The target was a winged helix DNA-binding domain-containing protein, or possibly one domain of it, with this sequence: MPDPGLDPVIHTEARLRVVSALSALGRGDRISFPRLQQLLDMTAGNLSTHLRRLEEADYVTITKTHEGRTPATYVELSDTGRAALDRYTRALRALLGGQL

The site combined an N-terminal loop with neighbouring helices that carried both basic and acidic side chains. The binder was an antibody Fv, which began as: VH: DVQLQESGPSLVKPSQTLSLTCSVTGDFVEDDDWSWIRKFPGNRLEYMGYVDSDGSTLYNPSLKSRISITRDTSKNQYYLDLNSVTTEDTATYYCANVMDGYWGQGTLVTVSA VL: DIVLTQSPATLSVTPGNSVSLSCRASQSIEKALHWYQQKSHESPRLLIKYARKLNSGIPSRFRGRGRGTRFRLSINSVETEDFGMYFCQQLFTTLVTFGGGTKLEIK

Predicted structure:
């Protein structure tokens, strides 16, 4: 059951899965859009919408570049996003433990 | 361009269920979070709740036992049901996407005997 | 609930002058604040996302700033179409809340 005190950008199953996958990367590491899509088993449109939400909140950094002439899109969790996930995790633990 | 349009009755009797429909164009209802918001006489805004891209809902605790938000992805619509209304539920009701700031035009619903 | 307190309640201004509107949050909401304009009988119009990001199609005379608990919306050189209600919205928590509004009116 959703808790109204949780971060709504992260408190959606799809976006939580995105930020969790990105958090498993080392600081400064990034993942390509197709690889992230495959890892999460999302459609390109669905993943793109969730990444836009995360980027607007400054939680992810999206880098568009070229490998030669081939465009490539990479995604990484920003420092702001990492801090937000930490806050979300603490809030969720408090909610679950604070029930007592 | 995303557009939202409320539809439903403008007059509801006390104790009945207020039912509204939001028709969404320019986006897929299953791809985003969709909200209901109401504005009371005197301009106070109250967030009622949302249905998210996963189909999960969150409701304002002040409405918890009376509110239901659902969606139909085949019609690209989502719905508000508010049970057991009183005259204090008289308000302008908006469907909205509060993250992108898209709001419908609003529909005034009057609860009166 | 996160309470958003807007001030002043009413602001009278002559077109051409600049104004600044205030929104204060009861706790830190980082940058998770939107600013809206709403004219009589119209839907809210999003001006500023996440405290500082100008929404597409909004004139550059609108500027948002702030972080944490204190936020301001500035309108440089107010134009006649700018009169109306302005309110803030937080999206730091899943229970979204709104400010009470500031009415911007012609002096």
């Amino acid at each position: 059951m959703p808790d109204p005190g949780l971060d709504p950008v992260i408190h959606t199953e799809a976006r939580l899965r995105v930020v969790s996958a990105l958090s498993a990367l080392g600081r400064g590491d990034r993942i390509s859009f197709p690889r992230l899509q495959q890892l999460l088993d999302m459609t390109a449109g669905n993943l793109s919408t969730h990444l836009r939400r995360l980027e607007e909140a400054d939680y992810v950094t999206i880098t568009k570049t070229h490998e030669g002439r081939t465009p490539a899109t990479y995604v990484e969790l920003s420092d702001t996003g990492r801090a937000a996930l930490d806050r979300y995790t603490r809030a969720l633990r408090a909610l679950l433990g604070g029930q007592l | 361009d995303v557009q939202l349009q409320e539809s439903g009755p403008s007059l509801v009797k006390p104790s009945q269920t207020l039912s509204l429909t939001c028709s969404v164009t320019g986006d897929f209802v299953e791809d985003d979070d969709w909200s209901w918001i109401r504005k009371f006489p005197g301009n106070r805004l109250e967030y009622m709740g949302y249905v998210d891209s996963d189909g999960s809902t969150l409701y304002n605790p002040s409405l918890k036992s009376r509110i239901s938000i659902t969606r139909d992805t085949s019609k690209n619509q989502y719905y508000l049901d508010l049970n057991s209304v009183t005259t204090e539920d008289t308000a302008t009701y908006y469907c909205a996407n509060v993250m992108d700031g898209y709001w419908g035009q609003g529909t005034l619903v009057t609860v009166s005997a | 609930d996160i309470v958003l307190t807007q001030s002043p309640a009413t602001l009278s201004v002559t077109p051409g002058n600049s104004v600044s509107l205030s929104c204060r949050a009861s706790q830190s909401i980082e940058k998770a604040l939107h600013w809206y304009q709403q004219k009589s009988h119209e839907s809210p119009r999003l001006l500023i996302k996440y405290a500082r990001k100008l929404n597409s199609g909004i004139p550059s005379r609108f500027r948002g700033r702030g972080r944490g608990t204190r936020f301001r919306l500035s309108i440089n050189s107010v134009e006649t179409e700018d009169f109306g209600m302005y309110f803030c919205q937080q999206l730091f928590t899943t229970l979204v809340t709104f400010g009470g509004g500031t009415k911007l009116e012609i002096k």

The prefixes H: and L: mark heavy- and light-chain residues, and unprefixed residues belong to the target. Numbering runs sequentially along each chain and follows no antibody scheme. All structures and binding outcomes were computed, and none was measured. Each trial was compared with the parent sequence, the best design up to that point.

In trial 1, the H:M99->F variant was predicted to outperform the parent sequence. This CDR-H3 position packed against P8, V9 and R53 with either side chain. A rigid aromatic ring may have filled the space between the loop and the arginine better than flexible methionine did. The mutation was carried forward, although H:L58 lost its contact with P2 and L:T94 lost its hydrogen bonds to the backbone of D3 and P4.

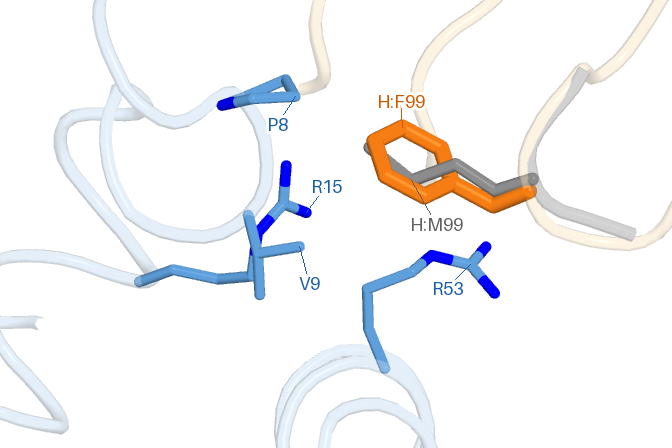
H:M99->F is shown with P8, V9, R15 and R53, with the old side chain in gray, the new one in orange and target residues in blue. These views use one predicted model apiece and draw its polar contacts as dashes; some don't hold up in repeat predictions, and the text doesn't count them.

In trial 2, incorporating H:S53->T was not expected to alter affinity. The CDR-H2 serine had only grazed T12 and H50, whereas threonine, with its added methyl group, packed against H50. H:D32 also gained a salt bridge to R52, and L:K49 no longer lay near that like charge. These changes brought no net advantage, and serine was kept.

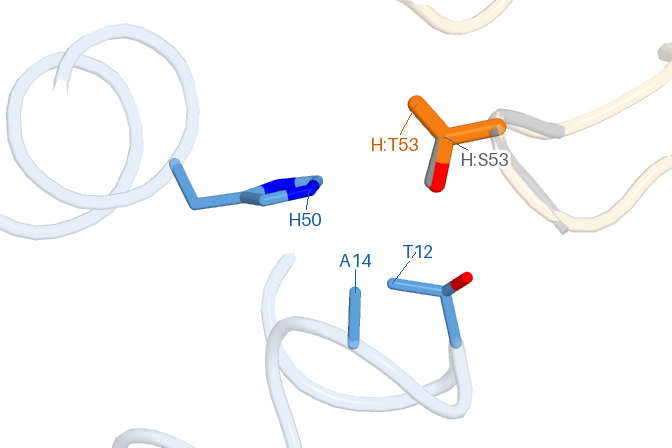
H:S53->T is shown with T12, A14 and H50.

In trial 3, the L:Y50->M mutant looked like a large step backward in the prediction. The CDR-L2 tyrosine had rested on E56 and A57, but the methionine variant could not be placed reliably on the target. A flexible chain may have been a poor substitute for the broad, flat ring.

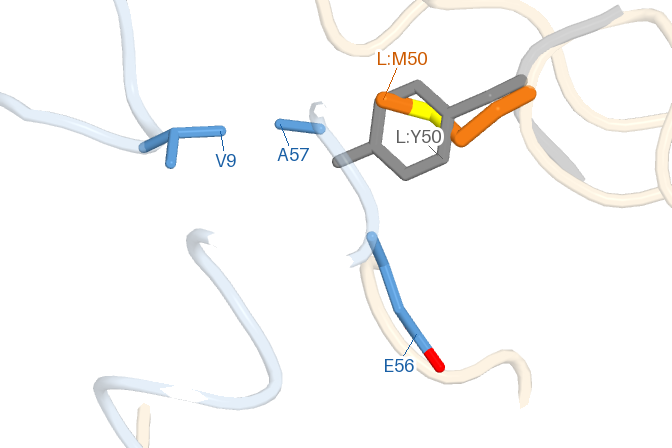
L:Y50->M, overlaid on the parent's pose, is shown with V9, E56 and A57.

Judged against the parent sequence, H:D54->S in trial 4 conferred no change in predicted binding. The CDR-H2 aspartate had hydrogen-bonded to the backbone of E13 and A14, at the price of sitting near the negative charge of E13. Serine kept the packing on E13 but shed both the bonds and the repulsion, effects that may have cancelled. Elsewhere, H:D32 met T49 and H:S53 formed a hydrogen bond to H50. The mutation was not adopted.

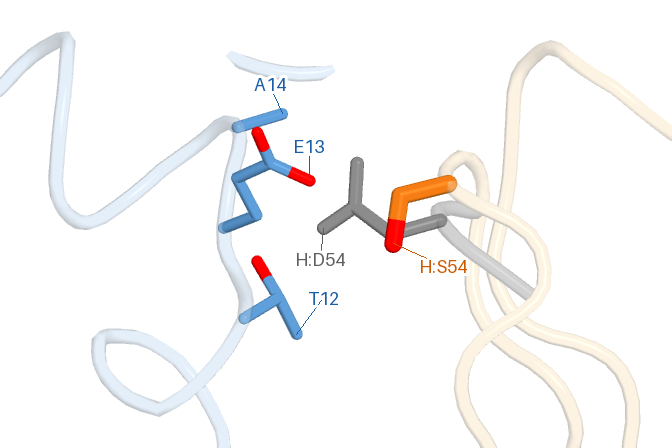
H:D54->S is shown with T12, E13 and A14.

In trial 5, the modelled binding of the H:F99->V variant fell far below that of the parent sequence. Phenylalanine had spanned P8, V9 and R53, while the valine variant yielded no dependable complex. The short, β-branched side chain probably could not reach across that surface.

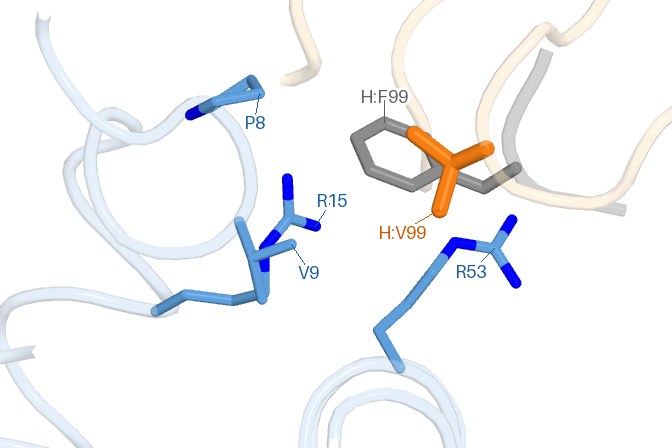
H:F99->V is shown with P8, V9, R15 and R53.

In trial 6, introducing L:T93->E left the predicted affinity about the same. Threonine and glutamate both lay against G5, and the new charge found no salt-bridge partner, suggesting that this CDR-L3 contact depended little on the side chain. The hydrogen bond from H:S53 to H50 appeared again, and the parent was retained.

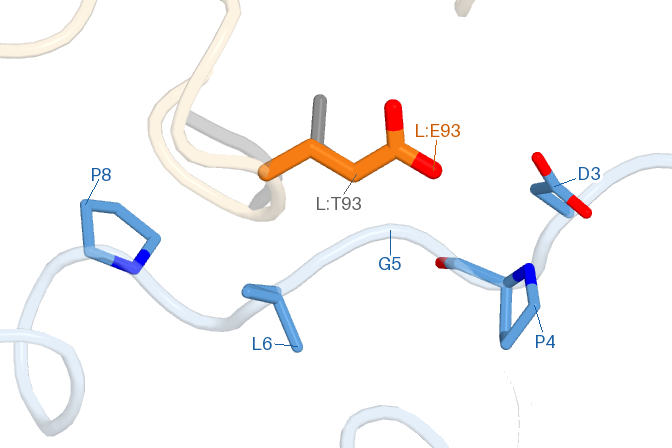
L:T93->E is shown with D3, P4, G5, L6 and P8.

In trial 7, the L:Y50->H mutant appeared to be a major setback for computed binding. No credible binding mode emerged to replace the one in which tyrosine covered E56 and A57. Histidine is also aromatic, but its smaller, more polar ring was apparently insufficient.

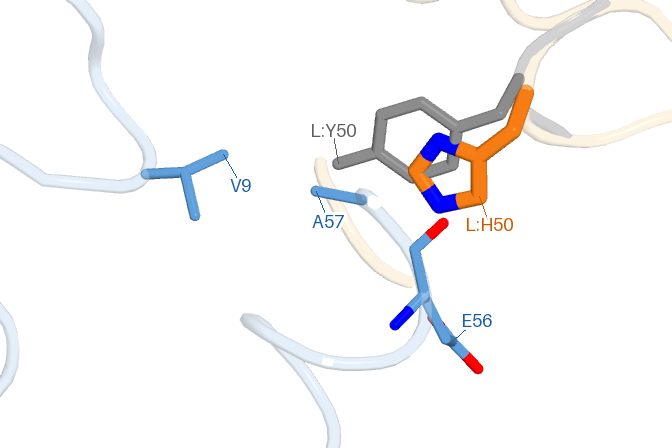
L:Y50->H, overlaid on the parent's pose, is shown with V9, E56 and A57.

Relative to the parent sequence, H:L58->N in trial 8 conferred improved predicted binding. This CDR-H2 position lay at the rim of the interface, where leucine had brushed D3 and asparagine brushed H11. H:S53 gained its hydrogen bond to H50, but that bond had brought no improvement in trials 4 and 6, so the contacts did not readily explain the result. A polar amide may simply have suited an exposed position better. The mutation joined H:M99->F in the parent sequence.

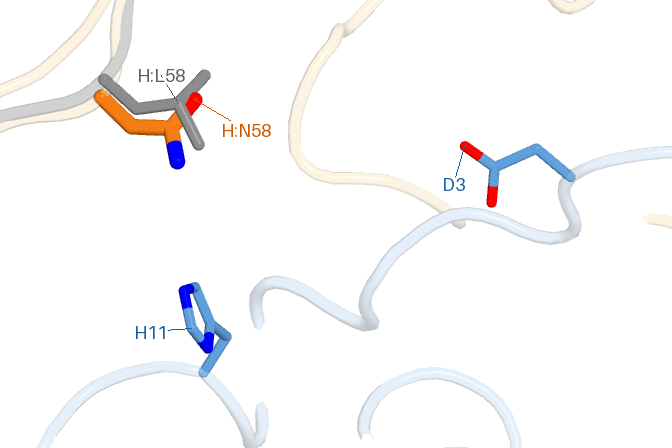
H:L58->N is shown with D3 and H11.

In trial 9, the H:F99->L variant was predicted to underperform the parent sequence. Leucine preserved the packing on R53 but lost that on P8 and V9. Hydrophobicity alone thus seemed inadequate, and the side chain probably also needed enough reach to engage the loop.

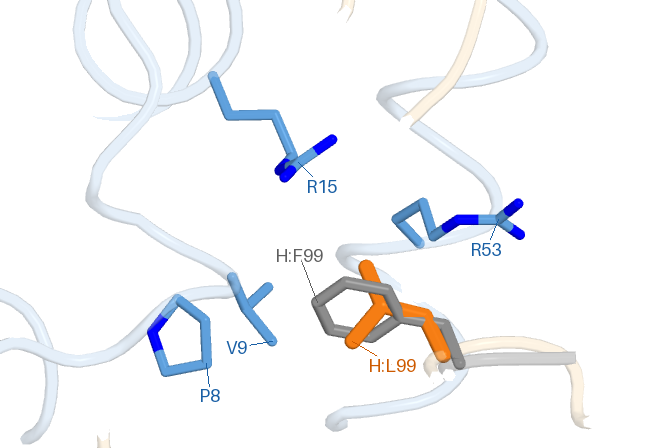
H:F99->L is shown with P8, V9, R15 and R53.

In trial 10, incorporating L:T94->A was expected to reduce affinity. The CDR-L3 threonine had made a main-chain hydrogen bond with L6 and packed against L6, P8 and H11. Alanine kept that bond and added both packing and a main-chain bond with P4, but gave up the original packing. The new contacts apparently did not compensate for the loss.

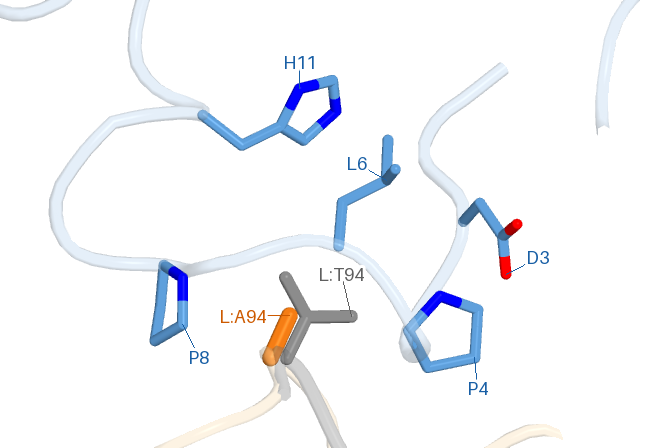
L:T94->A is shown with D3, P4, L6, P8 and H11.

In trial 11, the L:Y50->L mutant looked far weaker than the parent in the model. As with methionine and histidine, its position on the target remained uncertain. Neither aliphatic bulk nor a smaller ring had replaced tyrosine, which suggested that its large planar face mattered against E56 and A57, although a role for the hydroxyl was not excluded.

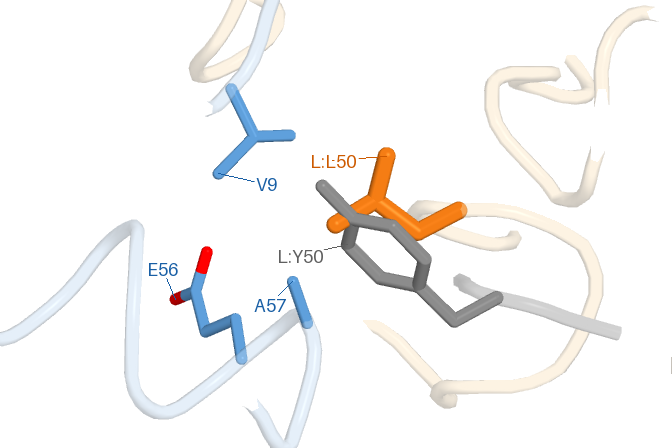
L:Y50->L, overlaid on the parent's pose, is shown with V9, E56 and A57.

Compared with the parent sequence, L:E30->F in trial 12 conferred greatly diminished predicted binding. The CDR-L1 glutamate had packed against R87 without forming a salt bridge, and the phenylalanine variant gave no trustworthy pose. Either the loss of a negative charge near the arginine or the added bulk could have been responsible.

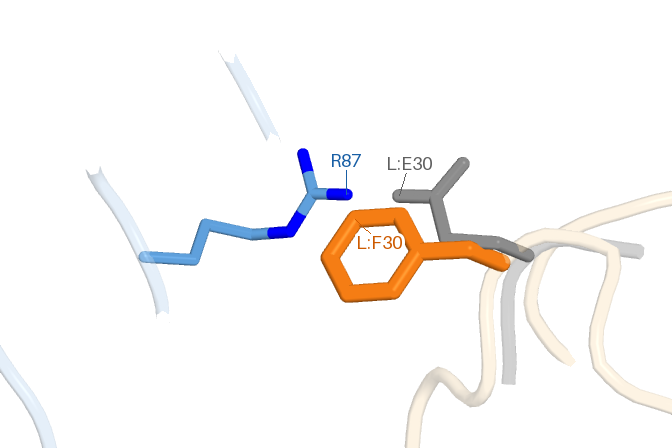
L:E30->F is shown with R87.

In trial 13, the computed binding of the L:F92->W variant paralleled that of the parent sequence. The CDR-L3 phenylalanine had made only glancing contact with P4, L6, D7, P8 and R87, whereas tryptophan packed against R87. The larger ring was accommodated without evident benefit and was not carried forward.

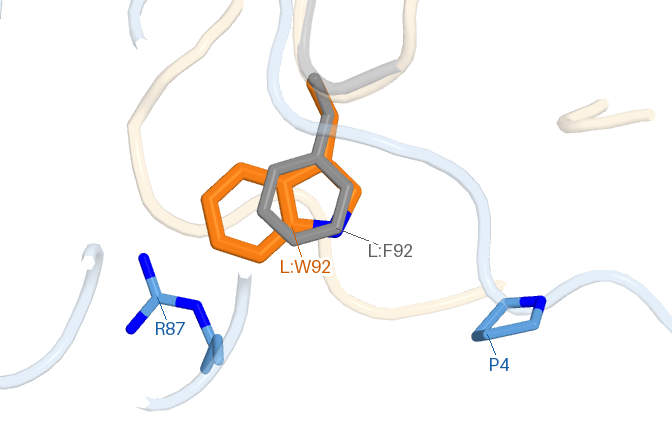
L:F92->W is shown with P4 and R87.

In trial 14, introducing L:T94->D was predicted to reduce affinity sharply. Aspartate retained the main-chain bond and the packing with L6 but lost contact with P8 and H11. A carboxylate was probably also costly to bury against this partly nonpolar stretch of loop. A new salt bridge between H:D33 and R53 did not rescue the variant.

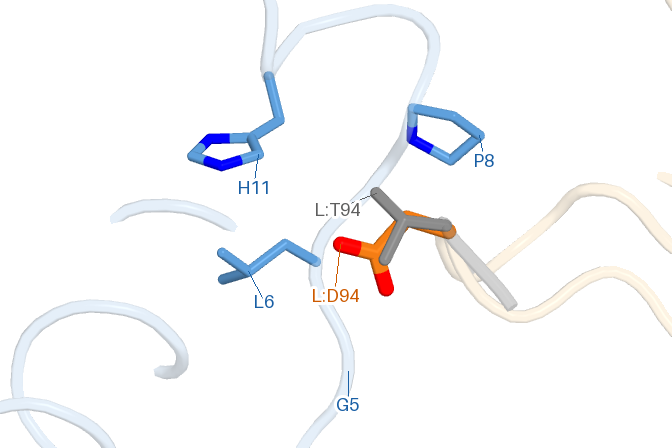
L:T94->D is shown with G5, L6, P8 and H11.

In trial 15, the H:D100->N mutant looked like a substantial step backward in modelled affinity. The CDR-H3 aspartate had formed salt bridges with R52 and R53, while asparagine made only marginal contact with R53. Because the two side chains are similar in size, the missing charge was the likely cause. H:D33 picked up a salt bridge to R53 and L:K49 no longer lay near R52, but neither change made up the deficit.

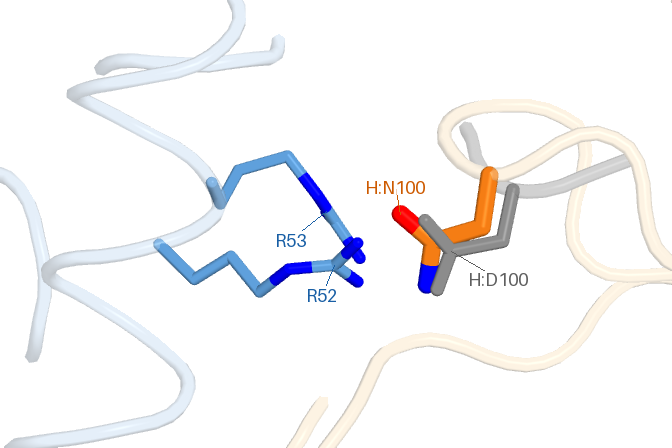
H:D100->N is shown with R52 and R53.

Judged against the parent sequence, L:T94->S in trial 16 conferred weaker predicted binding. Serine kept a hydroxyl group and the main-chain bond with L6, yet lost the packing on L6, P8 and H11. Together with the alanine and aspartate results, this pointed to threonine's methyl-bearing branch as the feature that fitted the loop.

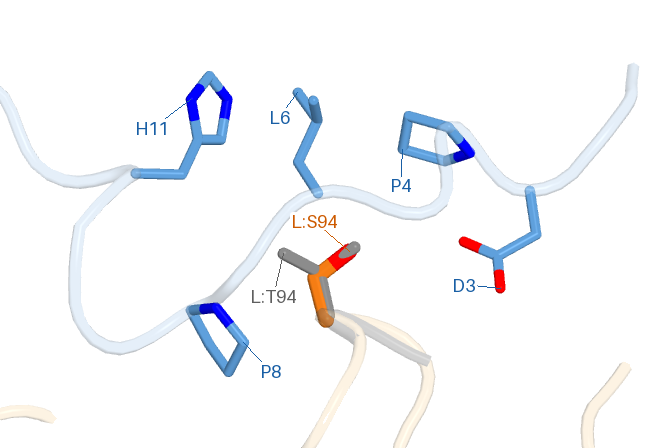
L:T94->S is shown with D3, P4, L6, P8 and H11.

In trial 17, the H:F99->I variant was predicted to bind far less well than the parent sequence. Isoleucine only skimmed P8, R15 and R53. The disturbance extended to CDR-H2, where H:S53 lost its hydrogen bond to H50 and H:D54 lost those to the backbone of E13 and A14. Like valine, isoleucine cost more than leucine, suggesting that β-branching was especially ill suited here.

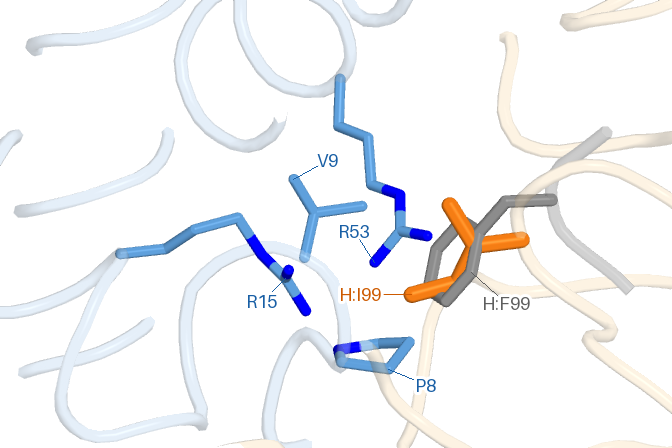
H:F99->I is shown with P8, V9, R15 and R53.

The best design overall came from trial 8 and carried H:M99->F and H:L58->N. It was predicted to bind far better than the starting design, with moderate confidence in the modelled interface. Its sequence was: VH: DVQLQESGPSLVKPSQTLSLTCSVTGDFVEDDDWSWIRKFPGNRLEYMGYVDSDGSTNYNPSLKSRISITRDTSKNQYYLDLNSVTTEDTATYYCANVFDGYWGQGTLVTVSA VL: DIVLTQSPATLSVTPGNSVSLSCRASQSIEKALHWYQQKSHESPRLLIKYARKLNSGIPSRFRGRGRGTRFRLSINSVETEDFGMYFCQQLFTTLVTFGGGTKLEIK

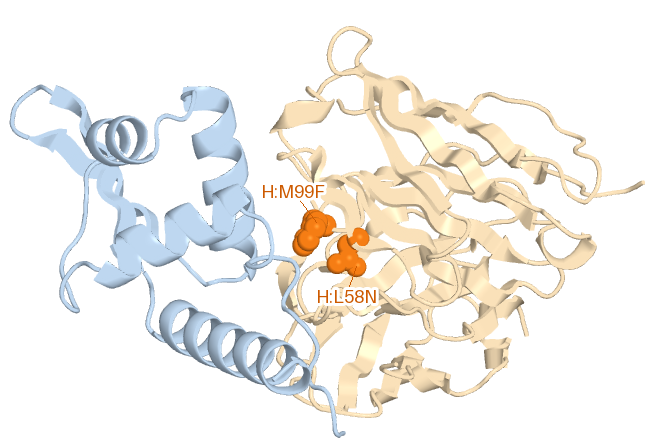
The final complex is shown with the target in pale blue, the binder in pale orange and the side chains changed by H:M99->F and H:L58->N as orange spheres.

For this target, the predictions favored phenylalanine at H:99 to span P8, V9 and R53, with a negative charge at H:100 to pair with R52 and R53. On the light chain, they favored tyrosine at L:50 against E56 and A57, threonine at L:94 against L6, P8 and H11, and glutamate over phenylalanine at L:30 beside R87. Asparagine was preferred to leucine at the peripheral H:58, while H:53, H:54, L:92 and L:93 each tolerated the one substitution tried. Further salt bridges, not tested by mutation, linked H:D32 to R53, H:D33 to R15, L:K49 to E56, and L:K31 and L:K53 to D58. The predictions argued against shorter aliphatic side chains at H:99, especially β-branched ones, and against neutralizing H:100, replacing the tyrosine ring at L:50, or placing a smaller or acidic residue at L:94.